Researcher: How does a small protein hold a surface that is greasy and charged at once? The target is the phytochrome sensor protein from an unclassified Burkholderiales bacterium, perhaps one domain of it. The site is a helical face where leucine, isoleucine and valine side chains sit among arginines, beside a loop near the chain's end. The binder is an 89-residue minibinder.
Target sequence: MSEPQWNESDVARYLRETPGFFDRHAELLAELKISDPQRGAAVSLMERQAQLLRERNKALEAKLANLIRIGHDNDRLLRNLIDWTRNLVALRNRETMAVDAAHELERIFSIPMAAIRTWSVGDADAAMATAVEAARGLHAPLCGAEIDLRRFGWLDERWAAAKSAALVPLRVADGADAFGLIVLGSPEPARFDAAMGTAVLALIGELTSAALRPDA
Starting binder sequence: MITLKLLEKEEYNNLILREYELTKKDGDDIEEYHVLAIIIKLPDDDDDDDYKYKLLIKARGDDGIFITRQTKAKNEEEIYEKILAAVDF

In silico complex, binder last:
């Protein structure tokens, strides 16, 4: 009984260096069997290659569908921002704008809980002290499931249900002391994931700051 | 040929809203868009390359397709140019 005498490395090199081999031996290509780890049975080389291409194509289709979904979500958020801003300008009530803006955030963005508070920089009421301190430490929106909303005594009892939250500072300019804070809350822990909402939340902060900015 | 007609302008604090009718004429083909622009007046001490305005633009065609853009402008003349460019695709 003879053992195979071919060096597998030499065979592999030969096949790589001989592009016409399977053109001359097409019937061999159709008859070759290789292992299919997912099926546990031998399949033709051509069948395995077709299967690999189908699997790759399916993975690419899934990636494409996800990219399309992300693009649609981004477009929807921008349209919502525009509709929200149009409604605020239509109301034109400086005395209620913070309350109106918060209510419209809840309605248009389907945010379960929203609140906006503003203060005079350097002369804030003691009831706002924790909001002033939270906003002072923020240079960008903060999202998370771990934000302690109970320290904001001006939030009502419904906020006890929040499992995730976002904090958005209101400033007249980058680097200025904050003159306000937006607080958003959801009973869904994943609603305010830091990766998902930061760019849109920053735009909401800019629009709200522009609407509520004190006169110079 | 693209023309932009201002339909309405509203302003509240540092927010400006403008509505336009945009007409694109290509030979005998005429396309009309309704354009809503939200313009944020940026503070003078912003370090962002002398841009004075940030624009959020939504355009809707007769076929119901929406186009959205974000951009910035240095002055009022550039706002007009950016709105024209944002819907010219």
């Amino acid at each position: 009984m003879s053992e195979p005498q071919w060096n597998e490395s030499d065979v592999a090199r030969y096949l790589r260096e001989t592009p016409g081999f399977f053109d001359r031996h097409a019937e061999l290509l159709a008859e070759l069997k290789i292992s299919d780890p997912q099926r546990g049975a031998a399949v033709s080389l051509m069948e395995r290659q077709a299967q690999l291409l189908r699997e790759r194509n399916k993975a690419l289709e899934a990636k494409l569908a996800n990219l399309i979904r992300i693009g649609h979500d981004n477009d929807r958020l921008l349209r919502n921002l525009i509709d929200w801003t149009r409604n605020l300008v239509a109301l034109r009530n400086r005395e209620t704008m913070a309350v109106d803006a918060a209510h419209e955030l809840e309605r248009i963005f389907s945010i379960p809980m929203a609140a906006i508070r503003t203060w005079s920089v350097g002369d804030a009421d003691a009831a706002m002290a924790t909001a002033v301190e939270a906003a002072r430490g923020l240079h960008a929106p903060l999202c998370g499931a771990e934000i302690d909303l109970r320290r904001f005594g001006w939030l009502d009892e419904r906020w006890a249900a929040a499992k995730s939250a976002a904090l958005v500072p209101l400033r007249v300019a980058d680097g200025a002391d904050a003159f306000g804070l937006i607080v958003l809350g959801s009973p869904e822990p994943a609603r305010f994931d830091a990766a998902m909402g930061t760019a849109v939340l920053a735009l909401i902060g800019e629009l709200t700051s522009a609407a509520l900015r004190p006169d110079a | 040929m693209i023309t932009l007609k201002l339909l309405e302008k509203e302003e509240y604090n540092n927010l400006i809203l403008r509505e336009y009718e945009l007409t694109k004429k290509d030979g005998d083909d005429i396309e009309e868009y309704h354009v809503l622009a939200i313009i944020i007046k940026l503070p003078d001490d912003d370090d962002d390359d002398d841009y004075k305005y940030k624009l959020l633009i939504k355009a809707r065609g007769d076929d119901g397709i929406f186009i959205t853009r974000q951009t910035k402008a240095k002055n009022e003349e550039e706002i007009y140019e950016k709105i024209l460019a944002a819907v010219d695709f």

Modeller: All structures here are modelled, and all changes in binding are computed, not measured. In the starting model, binder Leu36, Ile38 and Leu56 cover target Ile82, while Leu15 and Leu17 cover the stretch around Val89. Binder Glu10, Glu19 and Lys54 pair with target Arg92, Arg86 and Glu206. Binder Asn13 and Asn14, in a loop, meet the target's end near Ala210 and Arg213.

Researcher: Take M1G+N13G+N14D+T68S first: one swap at the start of strand 1, two in that loop, one on strand 5. How does the mutant fare?

Modeller: It is strongly disfavored by the calculation, and the model finds no placement it trusts. Before, the Asn13 side chain hydrogen-bonds to the backbone of target Ala210, Ala211 and Arg213, Asn14 bonds to Ala210 and Arg213, and Thr68 bonds to Asp75. Met1 has no lasting contact. Glycine has no side chain to replace Asn13's bonds, which may contribute, but four swaps together can't be untangled.

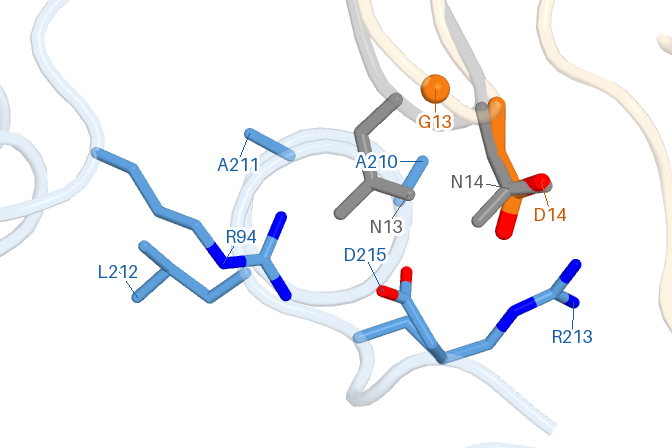
N13G and N14D laid onto the earlier design's pose near target Ala210, Ala211 and Arg213, with the old side chains gray, the new ones orange and the target's residues blue. Only one of the repeated predictions is pictured each time, with dashes for its possible hydrogen bonds; the discussion ignores those that don't recur across predictions.

Researcher: The start remains the reference, then. What about N14D+L36T+D45N+T68S, which leaves Asn13 alone?

Modeller: A large predicted loss again, with no reliable pose. Leu36, on strand 3, had rested against target Ile82; Asn14 and Thr68 had the contacts already described, and Asp45 had none that lasted. The contacts don't show which swap does the damage.

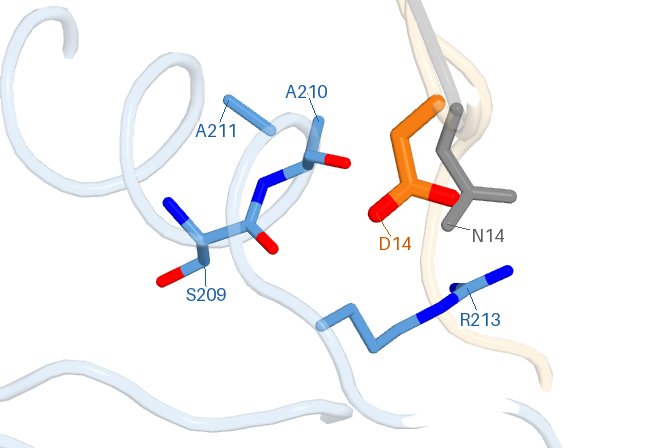
N14D laid onto the earlier design's pose, with target Ser209, Ala210, Ala211 and Arg213.

Researcher: Next, N14D+E19A+I40A+F66W, spread over the loop and strands 2, 3 and 5?

Modeller: This mutant is expected to be a much weaker binder than the start, and its pose is not dependable either. Glu19 had a salt bridge with target Arg86, Ile40 touched Leu207, and Phe66 lay against Arg79. Alanine at 19 removes a charge that suits Arg86, a plausible part of the loss, though nothing here isolates it.

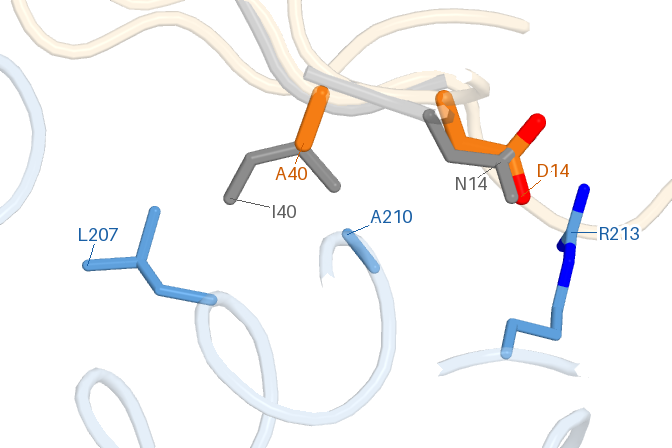
N14D and I40A laid onto the earlier design's pose, with target Leu207, Ala210 and Arg213.

Researcher: A single swap should read more clearly. Y12V, on strand 1?

Modeller: Predicted binding is reduced, so Tyr12 stays. Tyr12 touches target Val89, Arg92, Met97 and Ala211; Val12 keeps only Val89 and Ala211. Binder Leu15 gains Leu88 and Ile40 gains Ala210, but Ile38 loses Ile82. The smaller side chain probably covers too little here.

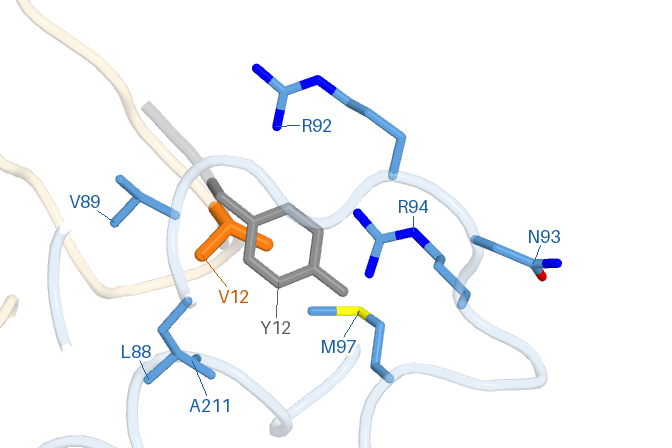
Y12V, with target Val89, Arg92, Met97 and Ala211 among the residues drawn.

Researcher: And Y12Q, longer but polar?

Modeller: Also a predicted loss against the start. Gln12 reaches Val89 and Met97 but gives up Arg92 and Ala211, and the neighboring Glu10 loses its salt bridge with Arg92. Leu15 and Ile40 gain the same contacts as with valine. A polar side chain is likely a poor match for this mostly greasy patch.

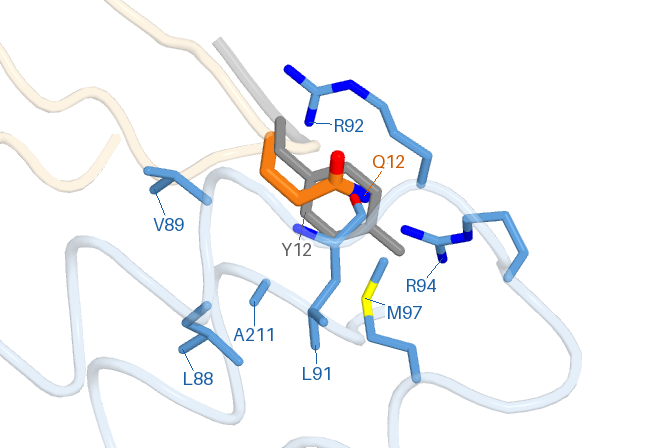
Y12Q, with target Val89, Arg92, Met97 and Ala211 among the residues drawn.

Researcher: Then Y12S+L15H, changing strand 1 and the start of strand 2 together?

Modeller: The calculation puts it far below the start, with no pose to rely on. Leu15 had been nestled against target Leu207, Ala210 and Ala211, and Tyr12 against its four partners. Both swaps bring polarity to greasy surroundings, which may explain the drop, but their shares are unknown.

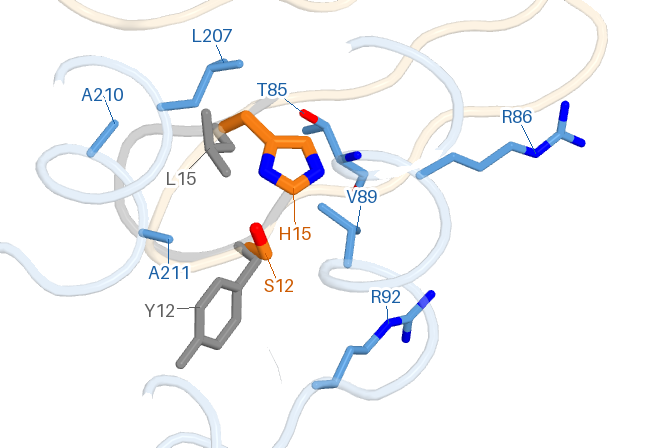
Y12S and L15H laid onto the earlier design's pose, with target Val89, Leu207, Ala210 and Ala211 among the residues drawn.

Researcher: Back to the loop, with N13G alone?

Modeller: It is predicted to destabilize the complex badly, and no credible pose emerges. This isolates the position: in the starting design, losing the Asn13 side chain is enough for a large loss. The likely reason is that glycine cannot make the side-chain hydrogen bonds to the backbone of Ala210, Ala211 and Arg213.

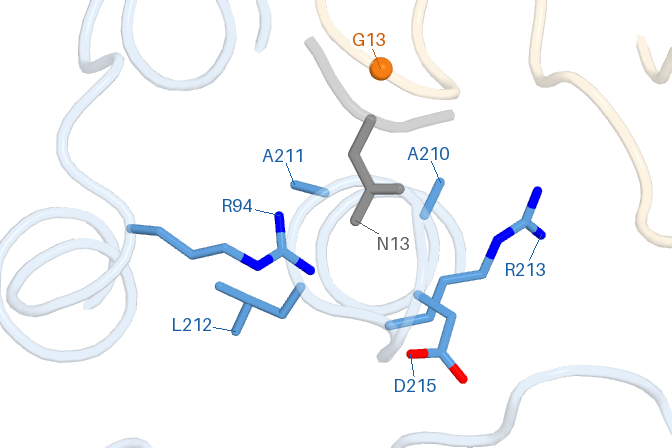
N13G, with target Ala210, Ala211, Arg213 and Asp215 among the residues drawn.

Researcher: Now Y12W+L36P+I38L+F66Y, on strands 1, 3 and 5?

Modeller: Weaker than the start, by prediction. Trp12 keeps all four of Tyr12's partners and Pro36 still meets Ile82. Leu38 trades Ile82 for Leu81 and Leu207 while keeping Thr85. Tyr66, however, leaves Arg79 for glancing contact with Gly71, Asn74 and Asp75, and Asn14 loses its backbone pairing with Ala210. The contacts name no single culprit.

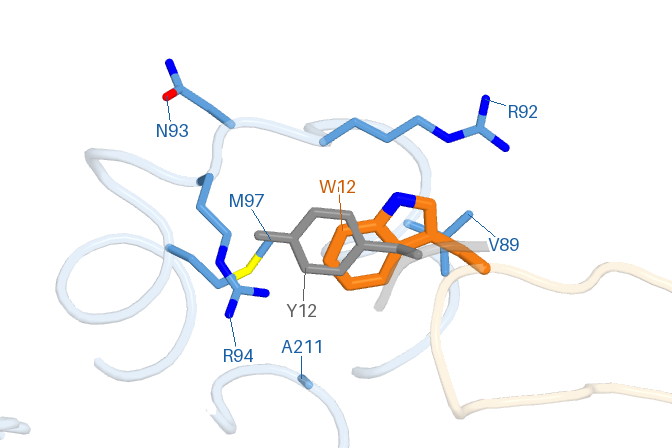
Y12W, with target Val89, Arg92, Met97 and Ala211 among the residues drawn.

Researcher: What does K58I do, in the middle of strand 4?

Modeller: A predicted gain, so K58I is carried forward. Lys58 had a salt bridge with target Asp83 and lay along Arg79 and Ile82; Ile58 keeps only Ile82. Nearby, Phe66 picks up Leu78 and Ile40 picks up Ala210, though Ile38 drops Ile82. A greasy side chain probably suits Ile82 better than a charged one, enough to outweigh the lost salt bridge.

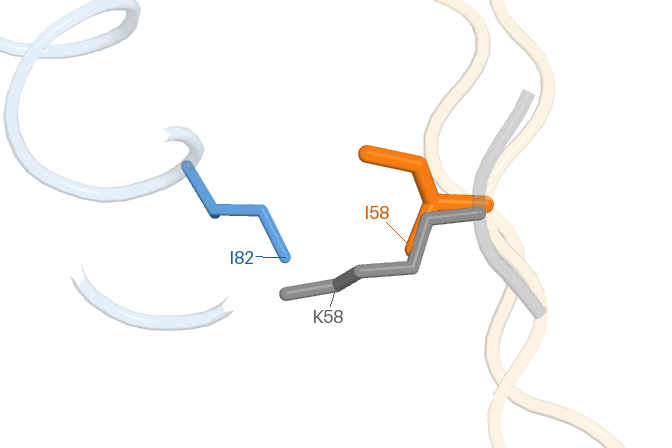
K58I, with the old binder laid onto the new pose, beside target Ile82.

Researcher: With Ile58 in the best design so far, how does N14D do by itself?

Modeller: Predicted binding is unchanged, and Asn14 is kept. Asp14 holds the backbone pairing with Ala210 and exchanges a hydrogen bond to Arg213 for a salt bridge. Elsewhere, Lys41's backbone loses its bond to Arg213 and Leu56 loses Leu203, which may offset the better charge match.

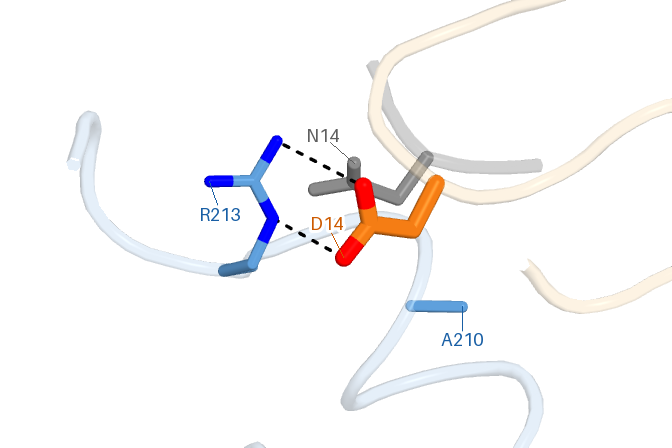
N14D, with target Ala210 and Arg213.

Researcher: And E11P+E19M+K41M+P43Q, across strands 1 to 3 and the loop after them?

Modeller: Strongly disfavored against the Ile58 design, with no pose worth trusting. Glu11 only grazed Val89, but Glu19 paired with Arg86, Lys41's backbone bonded to Arg213, and Pro43 sat against Arg213. Methionine at 19 cannot pair with Arg86's charge, a possible contributor among four swaps.

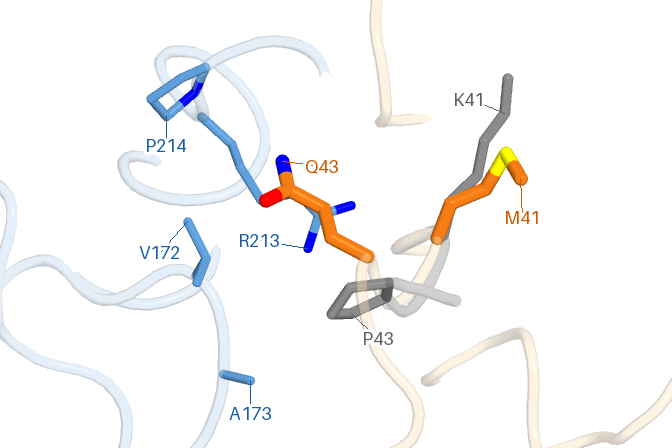
K41M and P43Q laid onto the earlier design's pose, with target Val172, Ala173, Arg213 and Pro214.

Researcher: Glycine has been tried at 13. What of N13K, alone?

Modeller: It is expected to be a far weaker binder than the best design so far. Lys13 merely brushes Ala211 and Asp215, losing the bonds Asn13 made to the backbone of Ala211 and Arg213. Tyr12 lets go of Ala211, and Asn14 loses its backbone pairing with Ala210, though its side chain now bonds to Ala210's backbone. In this setting, the longer side chain seems to disturb the loop's contacts.

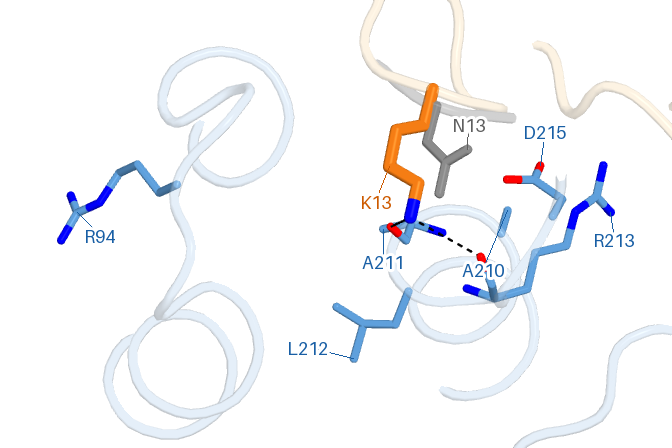
N13K, with target Ala210, Ala211, Arg213 and Asp215 among the residues drawn.

Researcher: Then L36T+I38L, neighbors on strand 3?

Modeller: The calculation favors this mutant, and both swaps join Ile58 in the best design so far. Thr36 still meets Ile82. Leu38 touches Leu81, Thr85 and Leu207, where Ile38 had only Thr85. That wider greasy contact is a likely source of the gain, though the pair was not split.

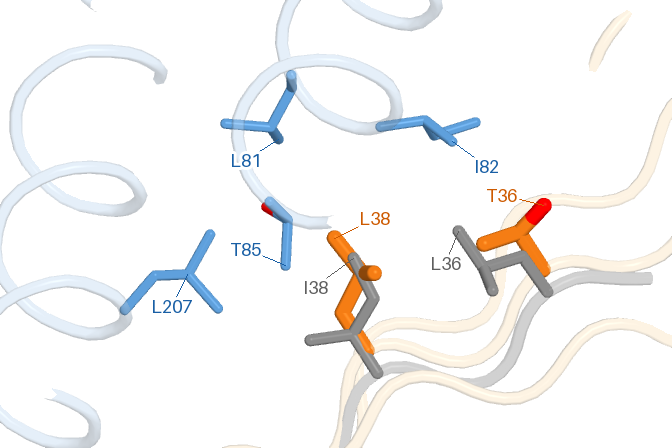
L36T and I38L, with target Leu81, Ile82, Thr85 and Leu207.

Researcher: Bigger side chains next: N14F+L15F+I40M+F66Y?

Modeller: A steep predicted loss, and the pose is unreliable. Asn14 had bonded to Ala210 and Arg213, Leu15 had filled the space among Thr85, Val89, Leu207, Ala210 and Ala211, Ile40 had met Glu206, Leu207 and Ala210, and Phe66 had met Asp75 and Leu78. Phenylalanine at 14 cannot bond to Arg213 through its side chain, which may matter; the rest stays tangled.

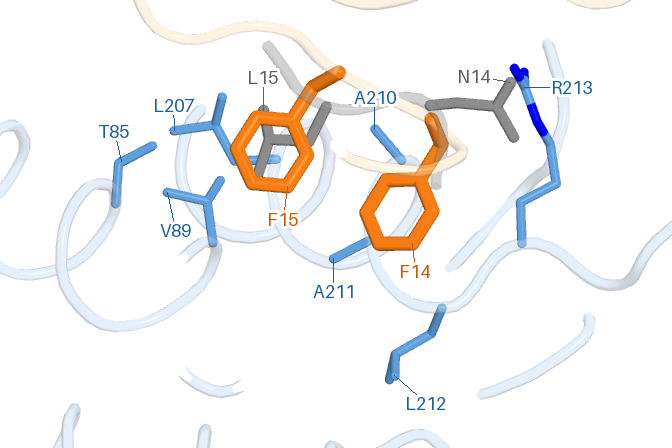
N14F and L15F laid onto the earlier design's pose, with target Val89, Leu207, Ala210 and Arg213 among the residues drawn.

Researcher: How about Y12V+N13K+N14D+L38M, three adjacent swaps plus one on strand 3?

Modeller: This combination is predicted to stabilize the complex, and all four swaps are carried forward. Lys13 now has a salt bridge with Asp215, and its side chain bonds to the backbone of Arg213. Asp14 has a salt bridge with Arg213 and keeps its pairing with Ala210. Met38 adds Ile82 to Leu38's contacts, while Val12 again gives up Arg92 and Met97. The matched charges probably help, but Y12V and N13K each lost alone in earlier designs, so the credit belongs to the set.

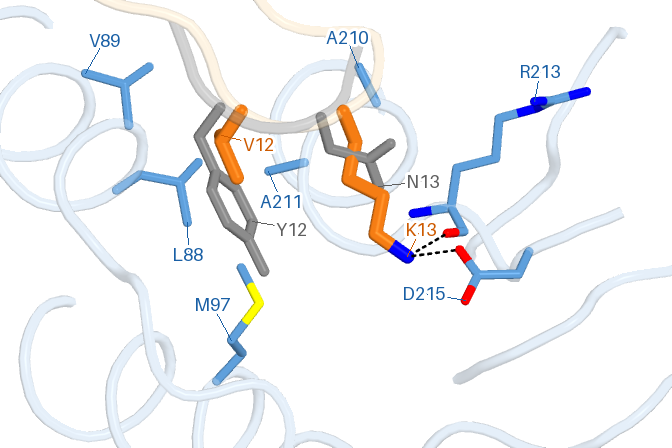
Y12V and N13K, with target Val89, Met97, Arg213 and Asp215 among the residues drawn.

Researcher: From that design, E10L+L15I, on strands 1 and 2?

Modeller: Predicted binding falls sharply. Leu10 still touches Val89 but loses Glu10's salt bridge with Arg92. Ile15 keeps Val89 and Ala211 and gains Leu207, yet loses Leu88 and Ala210. The missing charge opposite Arg92 is a likely part of the cost, though the swaps came together.

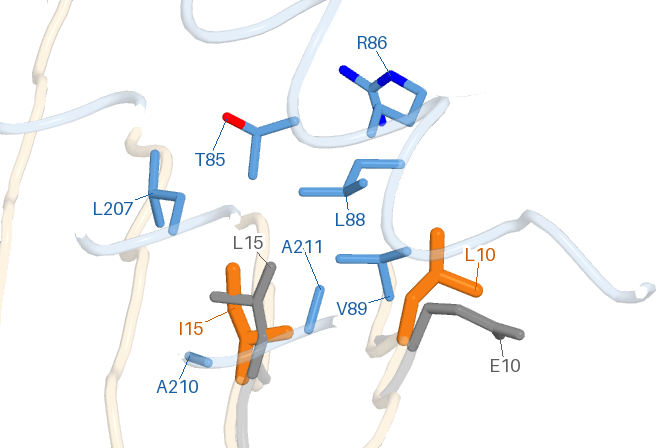
E10L and L15I, with target Leu88, Val89, Leu207 and Ala210 among the residues drawn.

Researcher: E11S, on strand 1?

Modeller: No predicted change, so Glu11 stays. Both side chains only skim Val89 and Arg92, and a position with so little contact probably has little to lose.

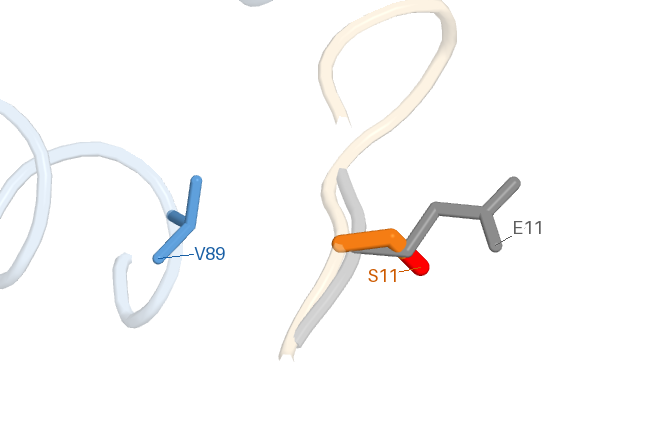
E11S, with target Val89.

Researcher: And F66L, on strand 5?

Modeller: About even with the best design so far, which keeps Phe66. Leu66 has no lasting contact, whereas Phe66 touches Asp75, Leu78 and Arg79. Thr68 also loses Leu78, while Ile65 gains Asp75 and Ile40 gains Leu207. The contacts don't settle why the prediction holds steady.

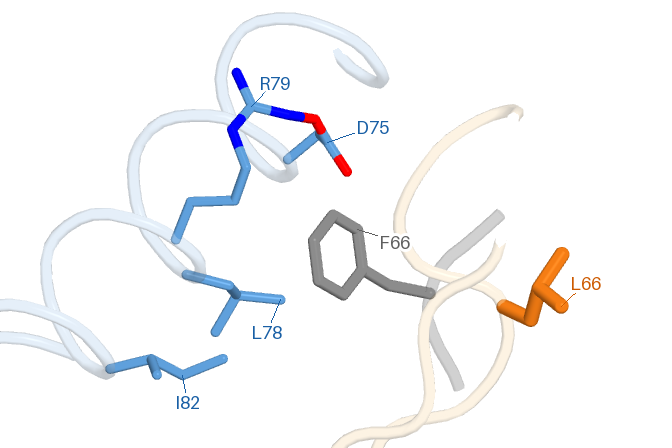
F66L, with target Asp75, Leu78, Arg79 and Ile82.

Researcher: Which design ends up best, and how does it differ from the start?

Modeller: The one that gained Y12V+N13K+N14D+L38M. Against the start it carries Y12V+N13K+N14D+L36T+I38M+K58I, and it is predicted to bind far better, with a confidently modelled interface.
Final binder sequence: MITLKLLEKEEVKDLILREYELTKKDGDDIEEYHVTAMIIKLPDDDDDDDYKYKLLIIARGDDGIFITRQTKAKNEEEIYEKILAAVDF

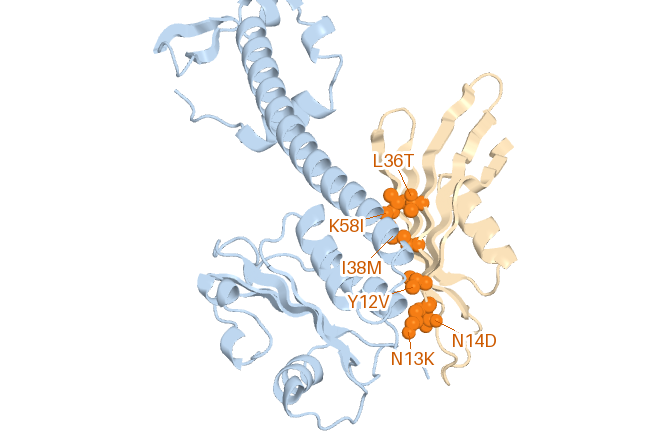
The whole final complex, with the target pale blue, the binder pale orange and the side chains that differ from the start as orange spheres.

Researcher: So what does this target want from a binder?

Modeller: The predictions favor greasy side chains over its greasy helices. Isoleucine at 58 is the clearest case, since it gained alone; leucine or methionine at 38 did well in company, with threonine tolerated at 36. Leu15 is best kept: histidine, phenylalanine and isoleucine there appeared only in strongly losing mutants, though never alone.

Around the arginines, they favor acids: Glu10 facing Arg92 and Glu19 facing Arg86. Every mutant that removed either one lost heavily, always with other swaps present. Lys54 pairs with Glu206 but was never varied.

The loop depends on context. Position 13 needs a side chain that can bond: asparagine served the early designs, and lysine worked only alongside Val12, Asp14 and Met38. Glycine there is the clearest thing to avoid. Position 14 accepts asparagine or aspartate. At 12, tyrosine beat valine and glutamine in the starting design, yet valine belongs to the best combination. Positions 11 and 66 look forgiving, at least toward serine and leucine.